Interviewer: The starting design is a 65-residue minibinder against a bacterial acetyltransferase.

The target's sequence is: MTEKEKMINGEVYDSRDAELLKMYHRARKILQAYNTLDSELLEERERLLNQLLAQKAAGVWIEAPFFCDYGSNISIGENTFVNTNCMFIDNNTITIGKNGLIAPFVQIYTATHP

The binder's sequence is: MRTLDITIKDIRIELTQDDDGAAEARVFDADDEELDPDDYGVEVKVAAVGDAISPLVIVRNRSFH

Co-folded model of the target and the binder:
Amino acid sequence: MTEKEKMINGEVYDSRDAELLKMYHRARKILQAYNTLDSELLEERERLLNQLLAQKAAGVWIEAPFFCDYGSNISIGENTFVNTNCMFIDNNTITIGKNGLIAPFVQIYTATHP
Amino acid sequence: MRTLDITIKDIRIELTQDDDGAAEARVFDADDEELDPDDYGVEVKVAAVGDAISPLVIVRNRSFH
């Protein structure tokens, strides 16, 4: 069982595993670009979010800055608004439903380690 | 009344906000049976912020029952 499989299964895993580190650093690069992007560049915002997230439905808006570990375990439903400074720590899968109006500084933690 | 679901792996968290702005969270397993969050390593708190909902959700790593 790979460390990625352990992580998604909610099992004990080594976050320094090479595959997990590559996923993490990929997300960091995308988030850095997203969080510094001119807010009027709508097509680039859309492109970056589509690269970051597992699934993003139509009408989703995420106010920067946004934070996550991987992004590839996050799916967000149609017309959901995510306000600024939200942190979705996706060491397991996170699915946000549709038509949500999520306040600033919302925190979702899917794995906490001693 | 507004309803938003947040699903983490096999746990579905139903967030509701009534017309008075009060917010509440209920947690369900994959079979839609309501859970006691303490028994499943889930901590969830929710508040309303105007028309928005502000959950705090912590799902601890659970390798066994």
């Amino acid at each position: 069982m790979t460390e990625k499989e352990k992580m998604i299964n909610g099992e004990v895993y080594d976050s320094r595993d090479a595959e997990l580190l590559k996923m993490y650093h990929r997300a960091r690069k995308i988030l850095q670009a997203y969080n510094t992007l001119d807010s009027e560049l709508l097509e680039e915002r859309e492109r970056l979010l589509n690269q970051l997230l597992a699934q993003k439905a139509a009408g989703v808006w995420i106010e920067a800055p946004f934070f996550c570990d991987y992004g590839s375990n996050i799916s967000i439903g149609e017309n959901t608004f995510v306000n600024t400074n939200c942190m979705f720590i996706d060491n397991n899968t996170i699915t946000i439903g549709k038509n949500g109006l999520i306040a600033p500084f919302v925190q979702i933690y899917t794995a906490t380690h001693p | 009344m507004r309803t938003l679901d947040i699903t983490i792996k096999d746990i579905r968290i139903e967030l509701t906000q009534d017309d008075d702005g009060a917010a509440e969270a209920r947690v369900f397993d994959a079979d839609d049976e309501e859970l006691d969050p303490d028994d499943y390593g889930v901590e969830v708190k929710v508040a309303a912020v105007g028309d928005a909902i502000s959950p705090l959700v912590i799902v601890r790593n659970r390798s066994f029952h």

How does it sit?

Designer: Every structure and binding effect here is inferred by computation, not observed. The binder's first strand runs alongside a target strand, with Asp5, Thr7 and Lys9 making backbone hydrogen bonds to target Gly97, Thr95 and Thr93. Between them, Ile6 meets target Ile96 and Ile108, and Ile8 meets Thr110, while Leu4 rests against Gly97 and Gly100. On the binder's fifth strand, Ala52, Ser54 and Pro55 lie against target Leu101, Ala103 and Val106. This design is our template, the best so far, against which a mutant is judged.

Interviewer: What happens with I8L + S54F?

Designer: The pair is predicted to be strongly deleterious. Leu8 trades target Thr110 for Ile94 and Ile108, and Phe54 reaches Leu101 as well as Ala103. But the binder moves, and its Pro55 leaves target Val106. The new shapes may fit only by displacing the rest of the interface.

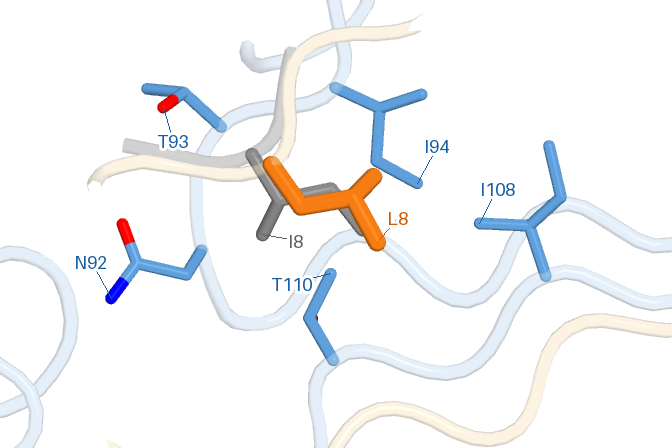
I8L near target Ile94, Ile108 and Thr110, with the old side chain gray, the new one orange and target residues blue. Only one of the repeated predictions is pictured each time, with dashes for its possible hydrogen bonds; the description keeps to bonds found in a majority of the models.

Interviewer: And I6P + V57I?

Designer: This mutant is far less likely to bind, by the model, and it cannot be placed reliably on the target. Ile6 lay against target Ile96 and Ile108, whereas Val57 only grazed Gln107. Proline lacks an amide hydrogen and suits strands poorly, so I suspect I6P, though the edits aren't separated.

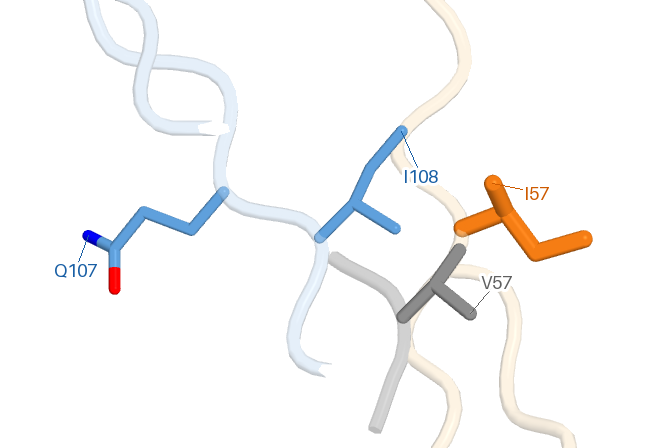
V57I near target Gln107 and Ile108, with the mutant laid onto the template's pose.

Interviewer: What about N61D + R62Q, in the binder's tail?

Designer: The predicted effect is positive, and this becomes the template. Arg62 only brushed target Gly10, but Gln62 settles against it and hydrogen-bonds to Asn92. Binder Lys9 also gains a bond to the backbone of target Asn9. Position 61 goes from grazing Thr112 and His113 to no lasting contact. The glutamine's amide offers a plausible explanation, but the added negative charge could matter too.

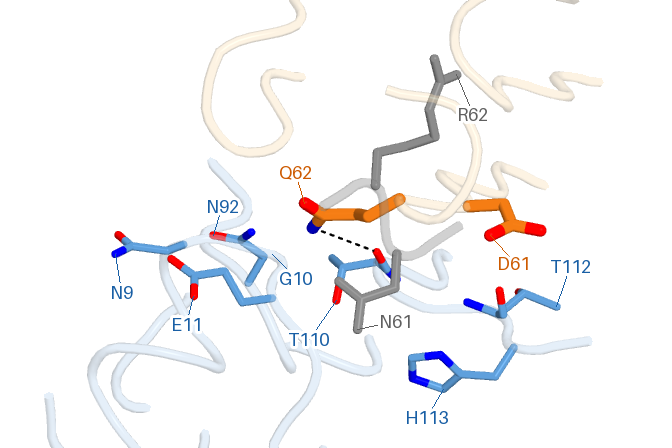
R62Q and N61D near target Gly10, Asn92, Thr112 and His113.

Interviewer: How does Q62I + S63N fare?

Designer: It is predicted to be neutral, so the template stays. Ile62 still lies against target Gly10 and Asn92, but its side chain cannot hydrogen-bond, and binder Lys9 loses its bond to Asn9. Unlike the detached Ser63, Asn63 skims target Gly10, Glu11, Ala111 and His113. Those lost bonds appear dispensable here.

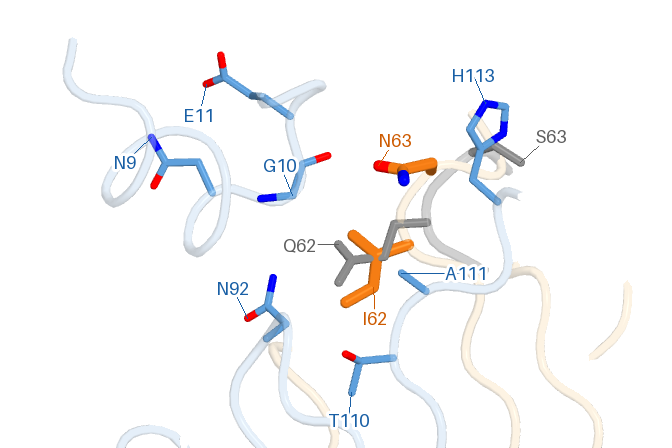
Q62I and S63N near target Gly10, Glu11, Asn92, Ala111 and His113.

Interviewer: And L4I + K9S?

Designer: That comes out far behind in the prediction. Ile4 keeps leucine's contacts with target Gly97 and Gly100. Ser9 keeps the bonds to Thr93 but loses Asn9 and Asn92, probably because it lacks lysine's reach. The fifth strand also changes its pairing: Leu56 releases target Gln107, while Val57 and Val59 bond to Gln107 and Tyr109. Either edit could contribute.

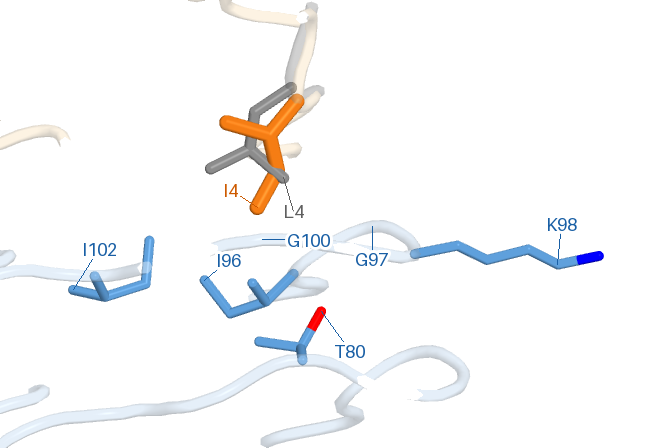
L4I near target Gly97, Gly100 and Ile102.

Interviewer: What does D61L + Q62M do?

Designer: It is predicted to be very harmful. Met62 gives up glutamine's hold on target Gly10 and Asn92 and merely brushes Thr112, while Leu61 grazes Thr110 and Thr112. Binder Arg60 loses its backbone bonds to target Tyr109 and Ala111, which suggests that the end of the strand peels away.

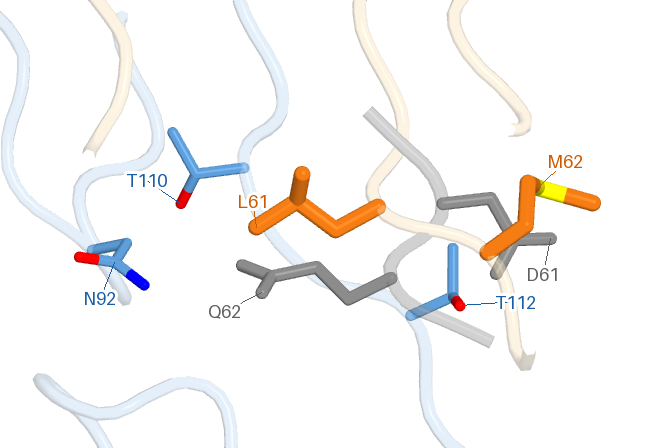
Q62M and D61L near target Asn92, Thr110 and Thr112, with the old binder laid onto the new pose.

Interviewer: What about L4F + I58V?

Designer: The predicted effect is strongly negative. Phe4 leaves target Gly97 for Ile102, keeping Gly100. Ile58 had backbone bonds to target Gln107 and Tyr109 and rested on Ile108; Val58 only lies against Tyr109. Binder Leu56 loses its bond to Gln107 too. New contacts with target Leu101 and Ala103 apparently cannot offset the lost strand pairing.

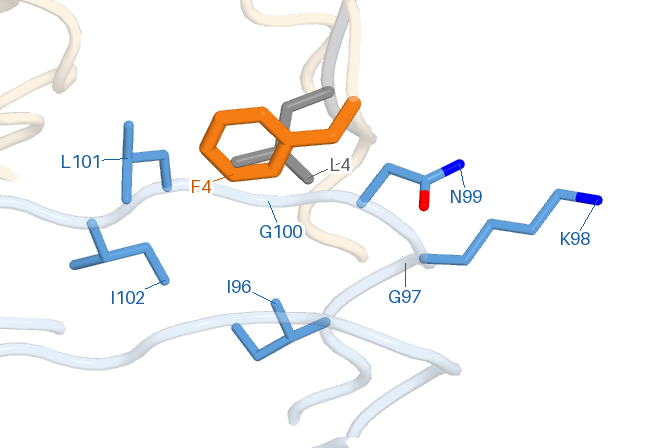
L4F near target Gly97, Gly100 and Ile102.

Interviewer: And P55A + Q62R?

Designer: This one comes out ahead in the prediction and becomes the template. Pro55 sat against target Ile102 and Val106. Ala55, which has the amide hydrogen that proline lacks, makes a backbone bond with Gln107. The binder repositions, with Leu56 and Ile58 giving up their bonds to Gln107, while Leu4 gains target Ile102, Ile8 gains Ile108 and Val49 gains Ala103. The restored Arg62 has no lasting contact, so I infer that removing proline helps, though it isn't tested alone.

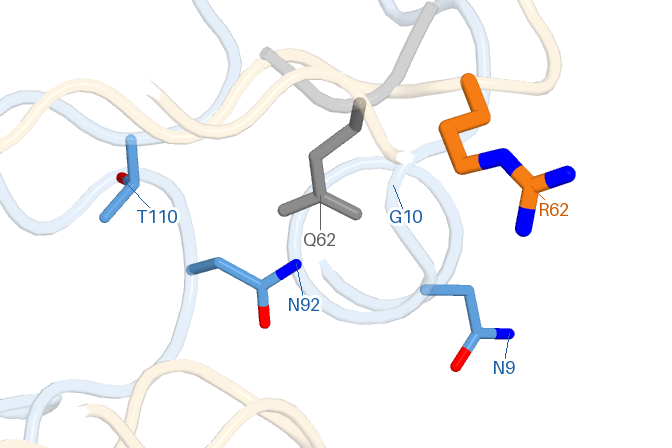
Q62R near target Gly10 and Asn92.

Interviewer: How about V44I + F64H?

Designer: It is predicted to be harmless, with no gain, so the template stands. Position 44, on the binder's fourth strand, stays clear of the target with either residue. Phe64, in the tail, lay against target Val12, His113 and Pro114, and the more polar His64 lets go, at little apparent cost.

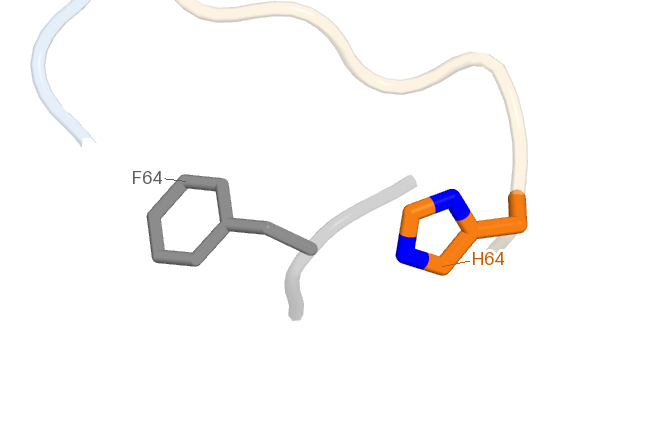
F64H, with the old binder laid onto the new pose and no target residue close enough to draw.

Interviewer: And D61L + F64H?

Designer: The pair is predicted to be neutral. In this template, Asp61 touches target Gly10 and hydrogen-bonds to the backbone of Glu11. Leu61 instead lies against Gly10 and Asn92 and makes backbone bonds with Ala111 and His113. His64 again detaches, and binder Lys9 loses its bond to target Asn9. So leucine at 61, earlier part of a harmful pair, is tolerated in this setting.

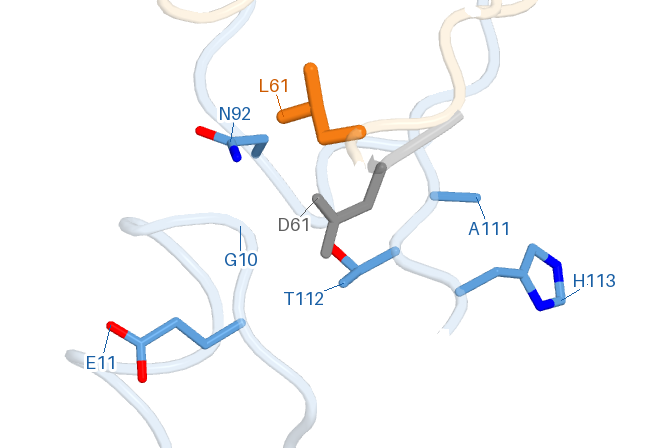
D61L near target Gly10, Glu11, Asn92, Ala111 and His113.

Interviewer: What happens with R2Q + L4E?

Designer: The mutant is much less likely to bind, by the model. Position 2 goes from free to just skimming target Leu101. Glu4 bonds to that residue's backbone and keeps Gly100 and Ile102, but loses Gly97, and binder Lys9 no longer rests against target Asn9. Placing a charge in this largely nonpolar spot probably costs more than the bond returns.

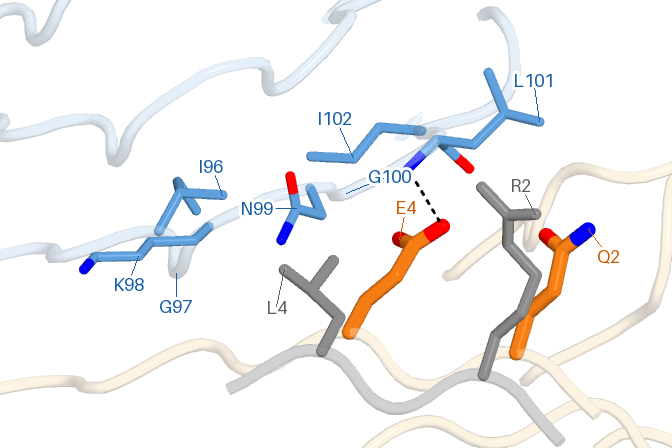
L4E and R2Q near target Gly97, Gly100, Leu101 and Ile102.

Interviewer: And L56I + R60I?

Designer: Together they are predicted to be deleterious. Leu56 rested on target Tyr109, whereas Ile56, branching closer to the backbone, only grazes it and Gln107. Position 60 brushes target Thr112 with either residue. The looser fit or the lost charge might matter; the contacts don't settle it.

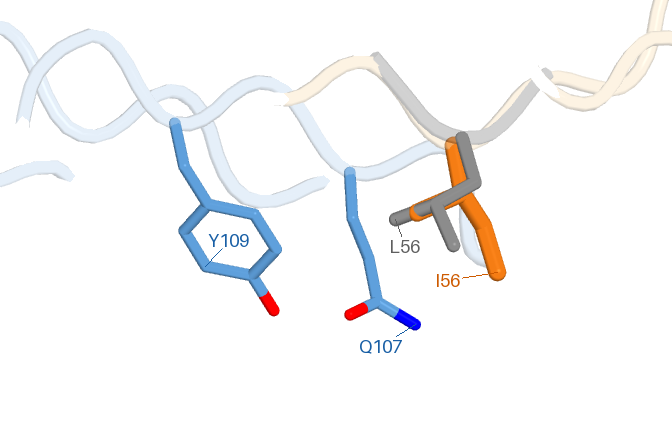
L56I near target Gln107 and Tyr109.

Interviewer: What about L4Y + T7Q?

Designer: That comes out behind in the prediction. Gln7 keeps threonine's backbone bond to target Thr95, although glutamine favors strands less. Tyr4 holds Gly100 and Ile102 but loses Gly97, as phenylalanine and glutamate did, while binder Arg2 gains target Leu101. An aromatic ring may fit this spot less well than leucine.

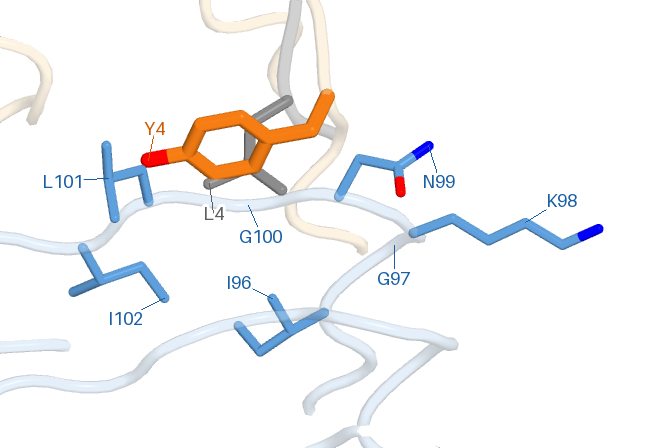
L4Y near target Gly97, Gly100 and Ile102.

Interviewer: How does L56I + F64H do?

Designer: The predicted effect is about nil. Ile56 loses target Tyr109 and only brushes Gln107, and His64 again leaves Val12, His113 and Pro114. Since L56I is tolerated here, R60I becomes the likelier cause of the earlier decline, for reasons its contacts don't reveal.

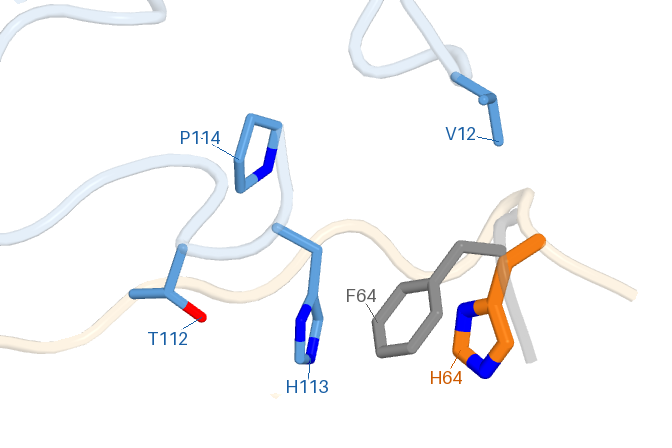
F64H near target Val12, His113 and Pro114.

Interviewer: And S63N + F64H?

Designer: It is predicted to be harmless, but no better. Ser63 hydrogen-bonded to the backbone of target Gly10. Asn63 does not, and neither it nor His64 stays on the target. The tip of the tail seems to contribute little.

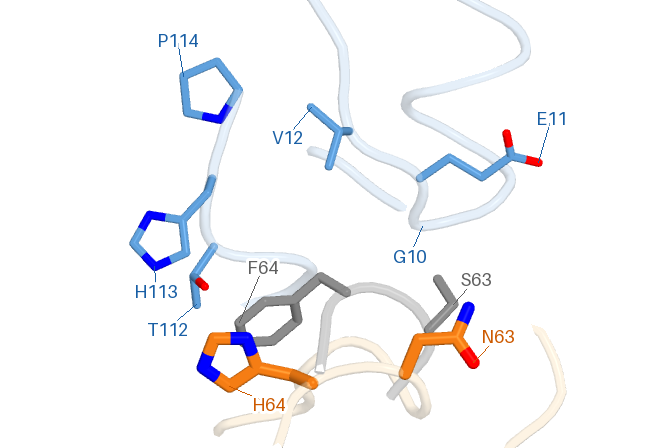
F64H and S63N near target Gly10, Val12, His113 and Pro114.

Interviewer: What about L56Y + V57N?

Designer: The predicted effect is severely negative. Val57 made backbone bonds with target Gln107 and Tyr109 and lay against Ile108. Asn57 retains only glancing contact, and Tyr56 loses leucine's seat on Tyr109. Binder Ala55 and Val59 lose their bonds to Gln107 and Tyr109 as well. Asparagine is polar and a poor strand former, which could explain the unzipping, though tyrosine may share the blame.

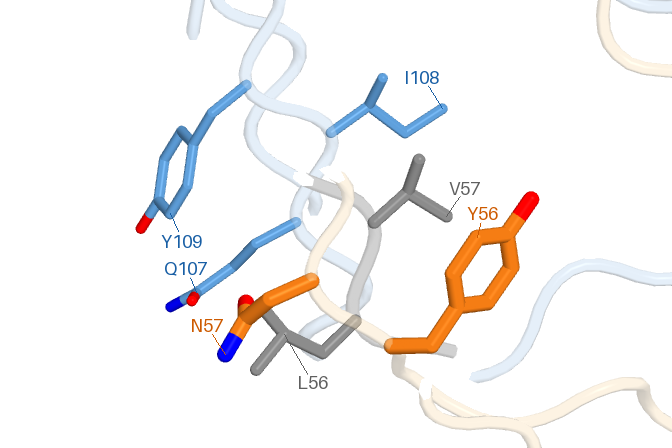
V57N and L56Y near target Gln107, Ile108 and Tyr109.

Interviewer: And I58K + D61E?

Designer: This is predicted to be neutral. Lys58 lies against target Tyr109 as isoleucine did, presumably using its long hydrocarbon stem. Glu61 gives up Gly10 and Glu11 and just skims Thr112, and binder Ile8 slips off target Ile108, without evident penalty.

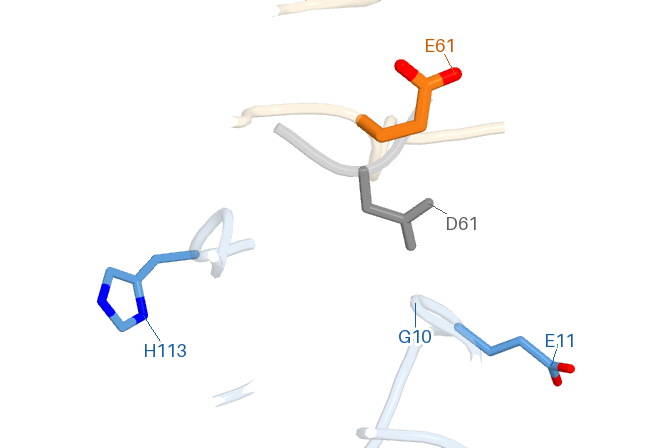
D61E near target Gly10, Glu11 and His113.

Interviewer: Which design is best overall?

Designer: The template made by P55A + Q62R. With position 62 back to arginine, it differs from the start by N61D + P55A. It is more likely to bind than the start, by the model, and its interface is predicted with confidence.

Its sequence is: MRTLDITIKDIRIELTQDDDGAAEARVFDADDEELDPDDYGVEVKVAAVGDAISALVIVRDRSFH

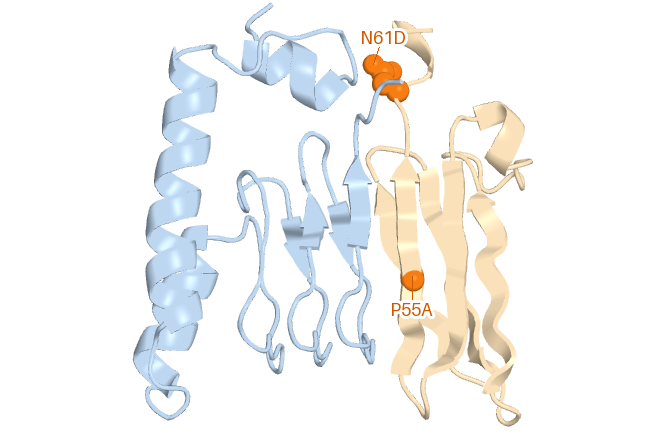
The whole final complex, with the target pale blue, the binder pale orange and side chains that differ from the start as orange spheres.

Interviewer: So what does this target want from a binder?

Designer: The predictions favor two strands paired with the target's backbone. Binder residues 5, 7 and 9 bond to target Gly97, Thr95 and Thr93, while residues 53, 55, 57 and 59 follow the target from Leu101 to Ala111.

Aliphatic side chains fill in around those bonds: Leu4 against target Gly97, Gly100 and Ile102, and Ile6, Ile8 and Val57 around target Ile108. The predictions also favor alanine over proline at 55, a long lysine at 9 reaching target Asn9 and Asn92, and probably arginine at 60. Position 58 accepts lysine, and the tail from 61 to 64 is often forgiving, provided the strand before it stays paired.

Avoid proline in the pairing strands, a polar residue at 57, and charged or aromatic residues at 4, where even isoleucine appears only in a losing mutant. Because the edits come in pairs, each of these single-position preferences remains an inference.